Changing an antibody at the surface of a bacterial cytidine deaminase

The target is a bacterial cytidine deaminase, an enzyme that converts cytidine to uridine. The site combines a helical surface with neighboring strands and loops, and mixes aromatic side chains with charged ones. Structures and outcomes here are all computed by comparing predicted interfaces; nothing is measured.

Target sequence: MKALNIQIAIKIYEYEELSAADRELIDAACQATHRSYAPYSHFSVGAAARLSDNTIVTGTNQENAAYPSGLCAERTTLFYANSQYPGQAVETLAIAARNECGEFLEEPIPPCGACRQVMLETEKRFKRPMRVLLFGKTGIYELGSVGALLPLSFDASSML

Starting antibody Fv: VH: QVQLVQSGPEVKKPGTSMKISCKASGFTSTFYAIQWVRQARGQRLEWIGWIDYQWGLTNYAQKFQERVTITRDMSTSTAYMELSSLRSEDTAVYYCAARIKRRELKEYWGQGTLVTVSS VL: DIQMTQSPSSLSASVGDRVTITCRASQSVLSLLNWYQQKPGRAPKLLIYAASNLLSGVPSRFSGSGSGTDFTLTISSLQPEDFATYYCQQRLNGYGTFGQGTKLEIK

The predicted pose of the binder on its target:
Amino acid sequence: MKALNIQIAIKIYEYEELSAADRELIDAACQATHRSYAPYSHFSVGAAARLSDNTIVTGTNQENAAYPSGLCAERTTLFYANSQYPGQAVETLAIAARNECGEFLEEPIPPCGACRQVMLETEKRFKRPMRVLLFGKTGIYELGSVGALLPLSFDASSML
Amino acid sequence: QVQLVQSGPEVKKPGTSMKISCKASGFTSTFYAIQWVRQARGQRLEWIGWIDYQWGLTNYAQKFQERVTITRDMSTSTAYMELSSLRSEDTAVYYCAARIKRRELKEYWGQGTLVTVSS
Amino acid sequence: DIQMTQSPSSLSASVGDRVTITCRASQSVLSLLNWYQQKPGRAPKLLIYAASNLLSGVPSRFSGSGSGTDFTLTISSLQPEDFATYYCQQRLNGYGTFGQGTKLEIK
Repeated sequence: MKALNIQIAIKIYEYEELSAADRELIDAACQATHRSYAPYSHFSVGAAARLSDNTIVTGTNQENAAYPSGLCAERTTLFYANSQYPGQAVETLAIAARNECGEFLEEPIPPCGACRQVMLETEKRFKRPMRVLLFGKTGIYELGSVGALLPLSFDASSML
Repeated sequence: QVQLVQSGPEVKKPGTSMKISCKASGFTSTFYAIQWVRQARGQRLEWIGWIDYQWGLTNYAQKFQERVTITRDMSTSTAYMELSSLRSEDTAVYYCAARIKRRELKEYWGQGTLVTVSS
Repeated sequence: DIQMTQSPSSLSASVGDRVTITCRASQSVLSLLNWYQQKPGRAPKLLIYAASNLLSGVPSRFSGSGSGTDFTLTISSLQPEDFATYYCQQRLNGYGTFGQGTKLEIK
């Protein structure tokens, strides 16, 4: 029997420790939660992407009674960014959520598996790491790349 | 040490506006919300709305949606509630309140502001 | 807006009695219901949040239960300081609608 150990580095910041650029992005994600459509889960999720030309794109979860027709905030944001700005890498993606009471979460909720796969595809498309910021009132989690969210991941290289 | 201090009582004429301040002191975080509640003499509590202090996000009760504006000033740690087109039925005590979680959840209320609308 | 209806609107009871107050929402508010106590001339005081969670410093004779649309506040053995008006408040989606209140008076 052999063991494979994978280390994942997660930095946790106080809001006041964020750079001005990262704070701007976190603020955009938090503010975007107001535009969520979530009548079924009551969780309002916002995401904000900073592109390589410094453009910020936001998106929100858009739920559907037929659940497979809904779209999470991360995919809403990334699909729009890639469609509208196809030549721009996504350098940083920030994610924030408000619970059923409309309150921001104490600790971050990580993206779902489908969103992690779309995030990975976006990262690999431009061959640059995408930083991920996950907002929580007690701390903001930073991951240096999407690979930290999806160890042993499936991508185009897996098809070779 | 944590407290909410509201502006003083006001007497207003119908058709005018009023604006109440709510100054927060002793808060160690900006990640809180301020709710606004009123109560006319002998009447039930009425929820007006709230503001997320850090980002200024607001929700208003439908009854007040067209007449109320809730704002905040980060530099002075103060929230404001403005009610326009005042009527005599707007005569009430107005409260601000915030919940803070440290070791335990606590809720703090301002002292109340009497607004009298005389016709 | 979600409507909140309390029962009864007033209640007379004696020290030592067990008292039950109910609150009904016009649609599910999950477990996102607060109970407040208010004495004349004073600001309301939060007793219970999220249906059943007692705030620190609130006597253990107070308890809350329920979920969805139907909620109950119970005082197991009334004390003289418990005579007040009680309000429920729903918190779904960042709103805070109050019930009309239940006045608890000494018999």

Numbering runs sequentially along each chain. Antibody residues are marked heavy or light, and unmarked residues belong to the target.

At the start, heavy-chain loops cover the helical residues Y15, D27, C30, Q31 and H34, along with F104, F135 and K137. The light chain meets loop residues H42, E100 and C101, while heavy R99 and light R91 form salt bridges with E103. This design is the current lead, and each mutant is built from whichever design holds that place.

Carrying heavy Q54I + heavy W55H + light R91K, the antibody is predicted to attach far less firmly. No reliable bound structure emerges, so only the old contacts offer clues. Isoleucine cannot make the hydrogen bond from heavy Q54 to Y15. Histidine is smaller than heavy W55, which hydrogen-bonds to D27 and lies against C30, Q31, F104 and F135. Lysine keeps the charge of light R91 but may meet E103 differently.

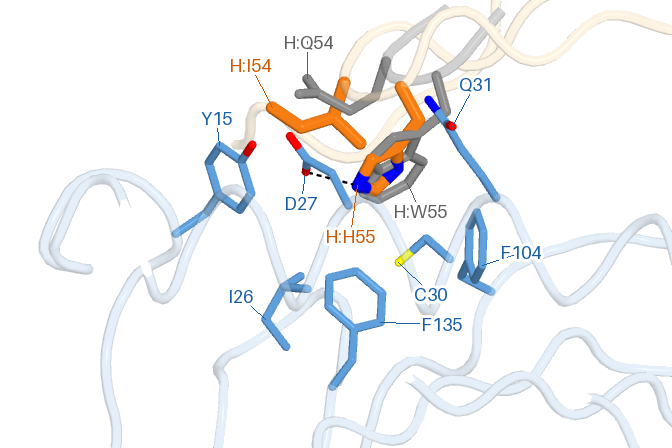
Heavy W55H and heavy Q54I near Y15, D27, Q31 and F104, with old side chains gray, new ones orange and target residues blue. In every panel, a dashed line is a polar contact in that particular model; the text counts only contacts that most of the models share.

The heavy S29Y + heavy T30R + heavy F31Y mutant is expected to bind much more tightly, and it becomes the current lead. In the first heavy loop, T30 had no lasting contact, whereas heavy R30 rests against Y15 and forms a salt bridge with E16. Heavy Y29 just grazes E106 and K137. Heavy Y31 keeps F135 and K137, though it and heavy Q54 stop packing against Y15. The long, positive arginine beside an acidic helix residue is a plausible explanation, but the changes are not separated.

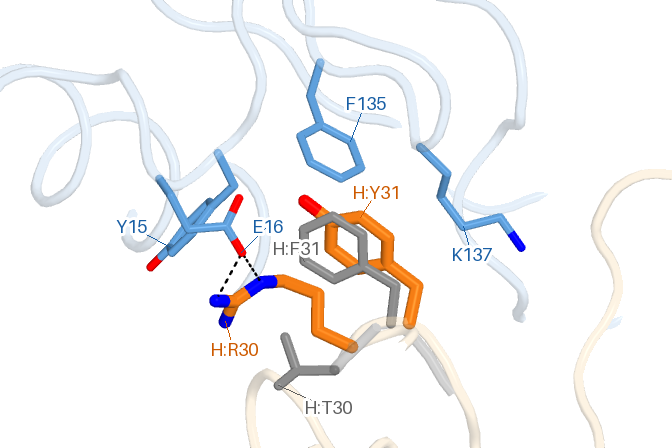
Heavy F31Y and heavy T30R with Y15, E16, F135 and K137.

For heavy D52M + heavy Q54T + light L30F, the computed verdict is strongly detrimental. The model cannot place this mutant with confidence. In the lead, heavy D52 brushes F104, heavy Q54 hydrogen-bonds to Y15 and light L30 lies against E100. Threonine may be too short for that bond, or the larger methionine and phenylalanine may crowd their neighbors.

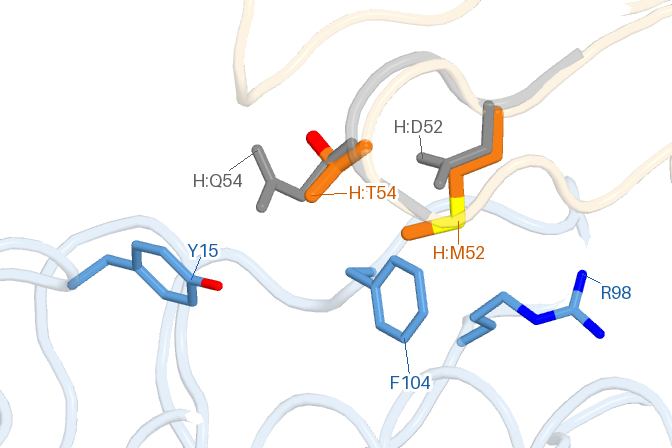
Heavy D52M and heavy Q54T, laid onto the earlier design's pose, near Y15, R98 and F104.

After heavy D52E + light L32V, predicted binding improves, and this mutant takes over as the current lead. Glutamate, one carbon longer, packs against F104 where aspartate only brushed it. The smaller light V32 keeps leucine's contacts with E100 and C101. Elsewhere, heavy W50 reaches G102, light L30 reaches H42, and the heavy T58 backbone hydrogen-bonds to H34. Together these suggest that the whole antibody settles more snugly.

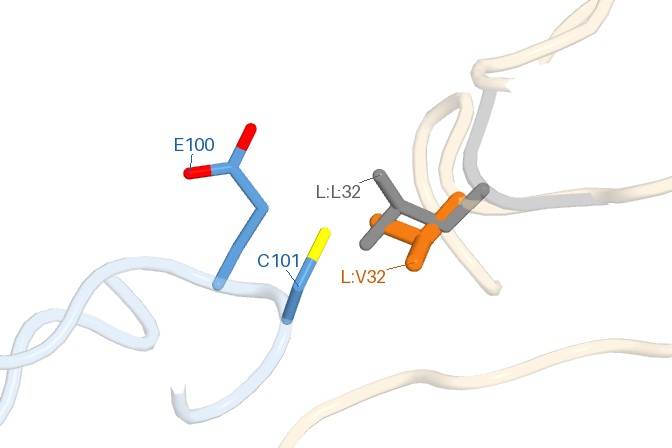
Light L32V beside E100 and C101.

Under heavy Y29S + heavy R30T + light V32A, the modelled interface becomes far weaker, with no dependable bound arrangement. The heavy changes restore the starting residues, removing the arginine that pairs with E16. Alanine also leaves less side chain to cover E100 and C101. Either loss could matter.

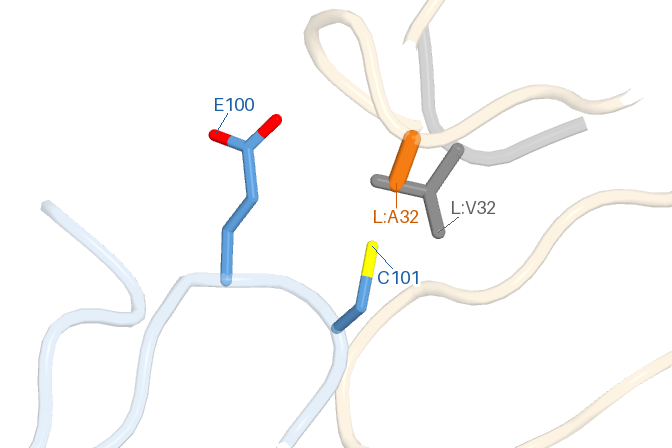
Light V32A beside E100 and C101.

Predicted affinity for heavy L57I + heavy R99Y + light V32A goes down. Heavy I57 keeps H34 and F104 but loses leucine's contact with R98. Heavy Y99 packs against E103 and hydrogen-bonds to it, a neutral substitute for the salt bridge. Light A32 hardly reaches E100 and C101. Light R91 picks up C101, but the heavy W50 and heavy T58 contacts disappear. Lost reach and lost charge pairing may both contribute.

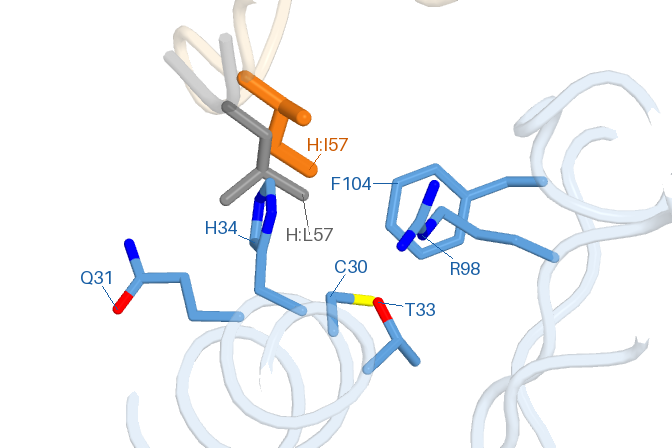
Heavy L57I near H34, R98 and F104.

With heavy Y29Q + heavy W50E + light V32L, the antibody is predicted to hold on much less firmly. Heavy Q29 loses the faint touch on K137, and heavy E50 loses tryptophan's contact with G102. Light L32 still meets E100 and C101. These small losses do not explain so large a drop. Possibly the tryptophan supports the antibody's own loops, or a new negative charge sits poorly near the acidic target loop.

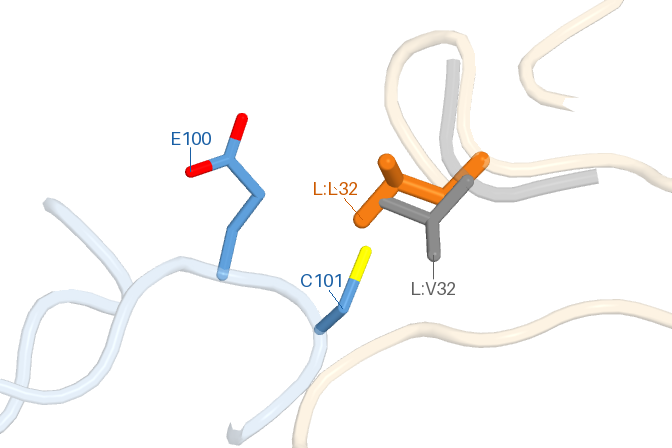
Light V32L beside E100 and C101.

The heavy Y31W + light N93G mutant is expected to bind less tightly than the current lead. Heavy W31 keeps F135 and K137, adds Y15 and hydrogen-bonds to the K137 backbone. Light G93 retains the backbone bond to E100 but has no side chain to bond with H42. Heavy L57 also loses R98, and heavy T58 its bond to H34. The larger ring's extra contacts apparently do not offset these losses.

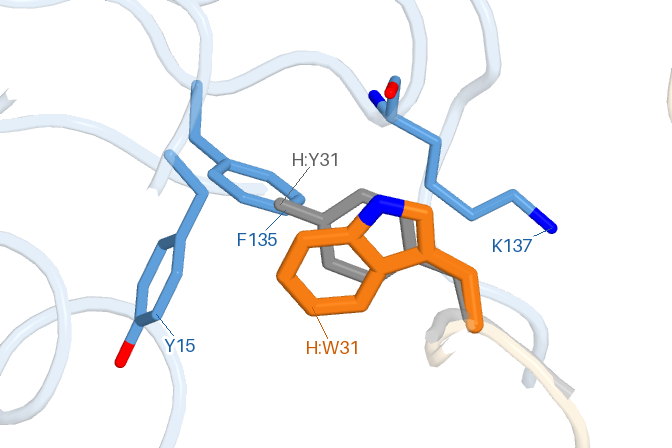
Heavy Y31W with Y15, F135 and K137.

The computed effect of heavy Y29D + heavy L57Y + light L30I is very harmful. Heavy D29 grazes K137 as tyrosine did. Heavy Y57 lies against Q31 and H34, giving up R98 and F104, and light I30 keeps H42 but loses E100. Heavy Y31 gains packing on F104 and heavy K101 on E106. However, heavy W55 loses its bond to D27, heavy R30 its packing on E16, and heavy W50 its contact with G102. The bulky tyrosine at heavy 57 may displace the surrounding loop.

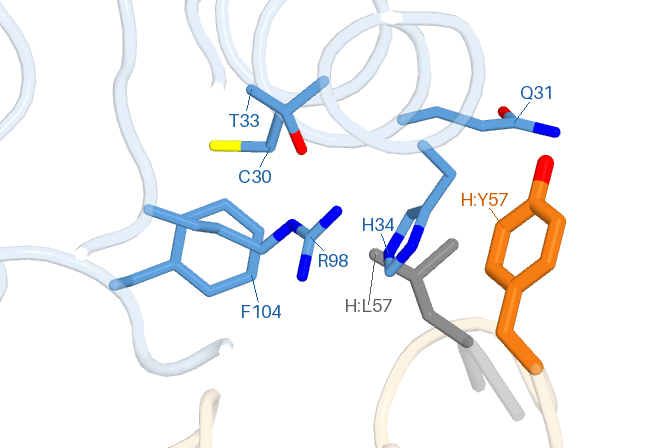
Heavy L57Y near Q31, H34, R98 and F104.

Following heavy Y31N + light L30M + light N93L, predicted binding is sharply reduced. No trustworthy complex is found. Asparagine removes the heavy Y31 ring from F135 and K137, leucine cannot make the side-chain hydrogen bond of light N93 to H42, and methionine reshapes the light L30 contact with H42 and E100. The blame cannot be divided among them.

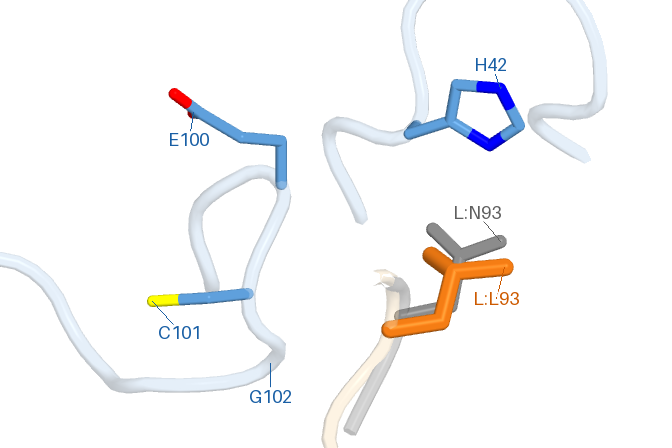
Light N93L near H42, E100 and C101.

Under heavy W55R + heavy R99Y + light G94L, the interface is predicted to become much weaker, and the placement is uncertain. Arginine could in principle pair with D27, but it lacks the broad rings of heavy W55. Heavy R99Y removes a charge partner for E103. Light G94 bonds to C101 backbone to backbone, a close approach that may leave no room for leucine.

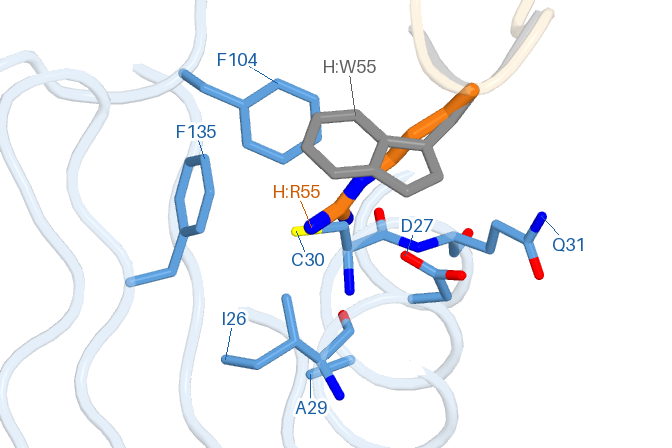
Heavy W55R, laid onto the earlier design's pose, near D27, C30, Q31, F104 and F135.

Predicted affinity for heavy E52D + light L92Y falls steeply. Heavy D52 goes back to merely brushing F104. Light Y92 packs against H42 as leucine did and adds a hydrogen bond, but light N93 loses its own bond to that histidine, so the new bond looks like a trade. Heavy W50 and heavy L57 also lose G102 and R98, respectively.

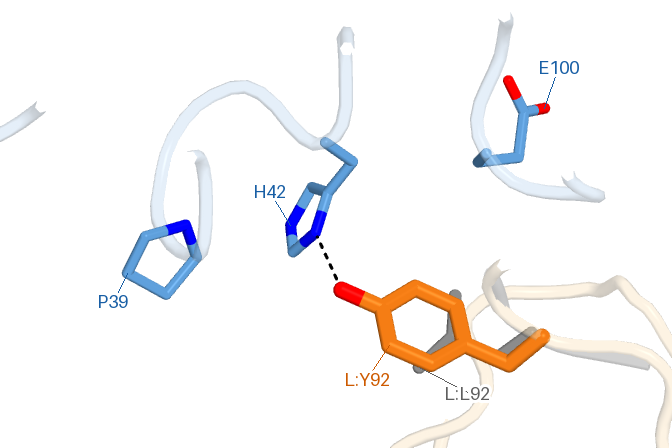
Light L92Y near P39, H42 and E100.

Carrying heavy E52D + light L30G, the antibody is expected to attach less firmly. Glycine gives up the leucine contacts with H42 and E100, although light N93 now packs against H42. Aspartate again falls short of packing on F104, and heavy L57 trades R98 for Q31. Both mutants with heavy E52D lose that R98 contact, which suggests glutamate helps position the second heavy loop.

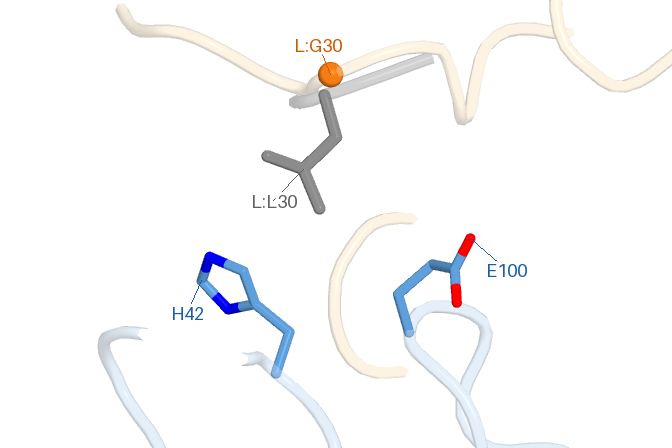
Light L30G near H42 and E100.

The heavy W55P + heavy L57A + light V32D mutant is predicted to bind far less tightly, and the model finds no convincing way to seat it. Proline and alanine strip away most of the bulk covering the D27 to H34 helix and F104, and proline may also bend the loop. Light D32 would put a negative charge beside E100.

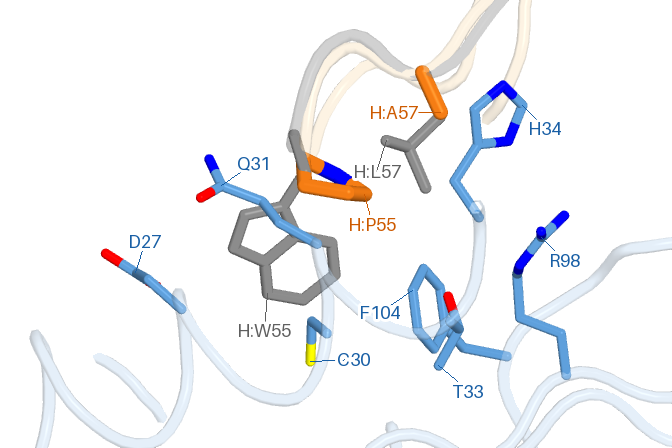
Heavy W55P and heavy L57A, laid onto the earlier design's pose, near D27, Q31, H34 and F104.

For heavy A33S + heavy K101N + light L55Q, the computed verdict is beneficial, making this the current lead. In the third heavy loop, K101 formed a salt bridge with E106. Heavy N101 instead hydrogen-bonds to E103, keeping the backbone bond to K137. Heavy 33 and light 55 make no lasting target contact before or after, and heavy W50 loses G102. The short amide may fit better than lysine, but indirect effects of the other changes are equally possible.

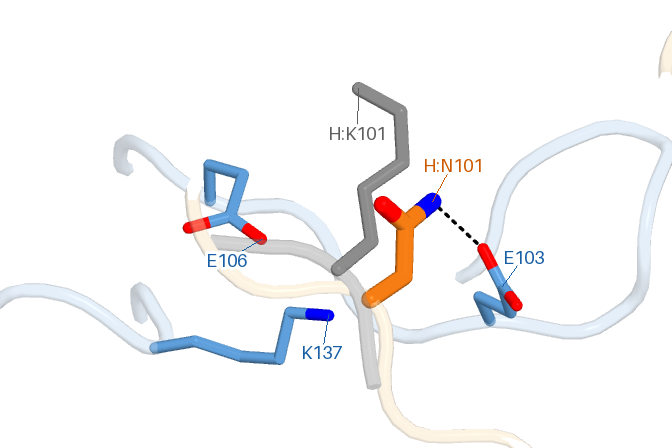
Heavy K101N with E103, E106 and K137.

With heavy Y31W + heavy W55Y + light N93V, modelled binding is reduced. Heavy Y55 preserves the D27 bond and most of tryptophan's packing, but misses F135. Heavy W31 adds Y15 and F104, while heavy L57 loses R98 and F104. Light V93 keeps the backbone bond to E100 but only packs against H42. Both heavy Y31W mutants also remove the light N93 hydrogen bond to H42, so the tryptophan's own effect remains unknown.

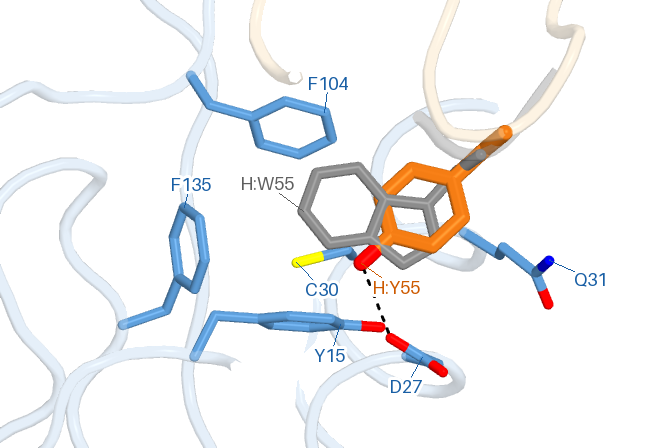
Heavy W55Y near D27, C30, Q31, F104 and F135.

Under heavy E52I + heavy T58Y + light V32A, the predicted interface becomes far weaker, with no reliable structure to inspect. Branched isoleucine may not fit against F104 as heavy E52 does. Heavy T58 bonds to H34 through its backbone, so tyrosine would presumably disturb that bond only indirectly. Light V32A again shortens the side chain facing E100 and C101.

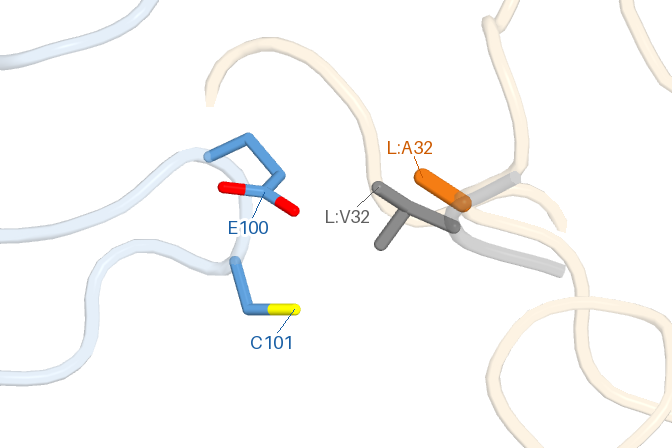
Light V32A, laid onto the earlier design's pose, beside E100 and C101.

The best design overall carries heavy S29Y + T30R + F31Y + A33S + D52E + K101N and light L32V + L55Q. It is predicted to bind far better than the start, with a confidently modelled interface.

Final sequence: VH: QVQLVQSGPEVKKPGTSMKISCKASGFTYRYYSIQWVRQARGQRLEWIGWIEYQWGLTNYAQKFQERVTITRDMSTSTAYMELSSLRSEDTAVYYCAARINRRELKEYWGQGTLVTVSS VL: DIQMTQSPSSLSASVGDRVTITCRASQSVLSVLNWYQQKPGRAPKLLIYAASNLQSGVPSRFSGSGSGTDFTLTISSLQPEDFATYYCQQRLNGYGTFGQGTKLEIK

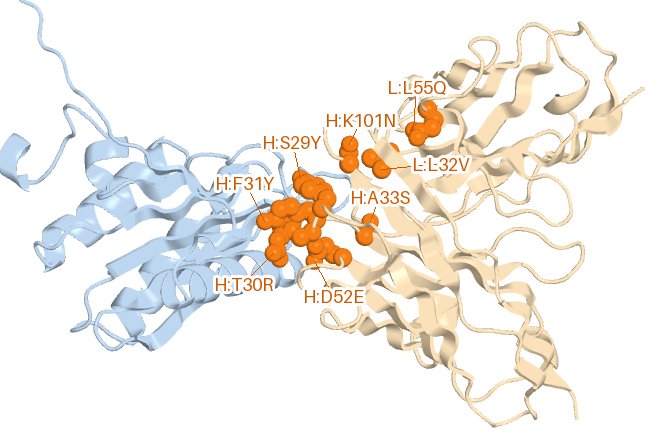
The final complex, with the target pale blue, the antibody pale orange and side chains that differ from the start as orange spheres.

Because every mutant combines changes, the preferences at single positions are inferences. On the helical side, the predictions favor arginine at heavy 30 for Y15 and E16, and tryptophan at heavy 55 to bond with D27 and cover C30, Q31, F104 and F135. Nearby, they favor tyrosine at heavy 31 against F135 and K137, glutamate at heavy 52 against F104, and leucine at heavy 57 spanning H34, R98 and F104, with the heavy 58 backbone bonded to H34.

Along the acidic loop, they favor arginine at heavy 99 and asparagine at heavy 101 facing E103. The light chain fares best with modest hydrophobic side chains: leucine at 30 and 92 around H42, and valine at 32 against E100 and C101. Light N93 supplies a hydrogen bond to H42, and it and light G94 pair with the target's backbone.

The predictions argue against replacing heavy W55 or light N93, shrinking light 30 or 32 to glycine or alanine, adding negative charge near the acidic loop, and introducing larger rings whose new contacts come at the expense of existing ones.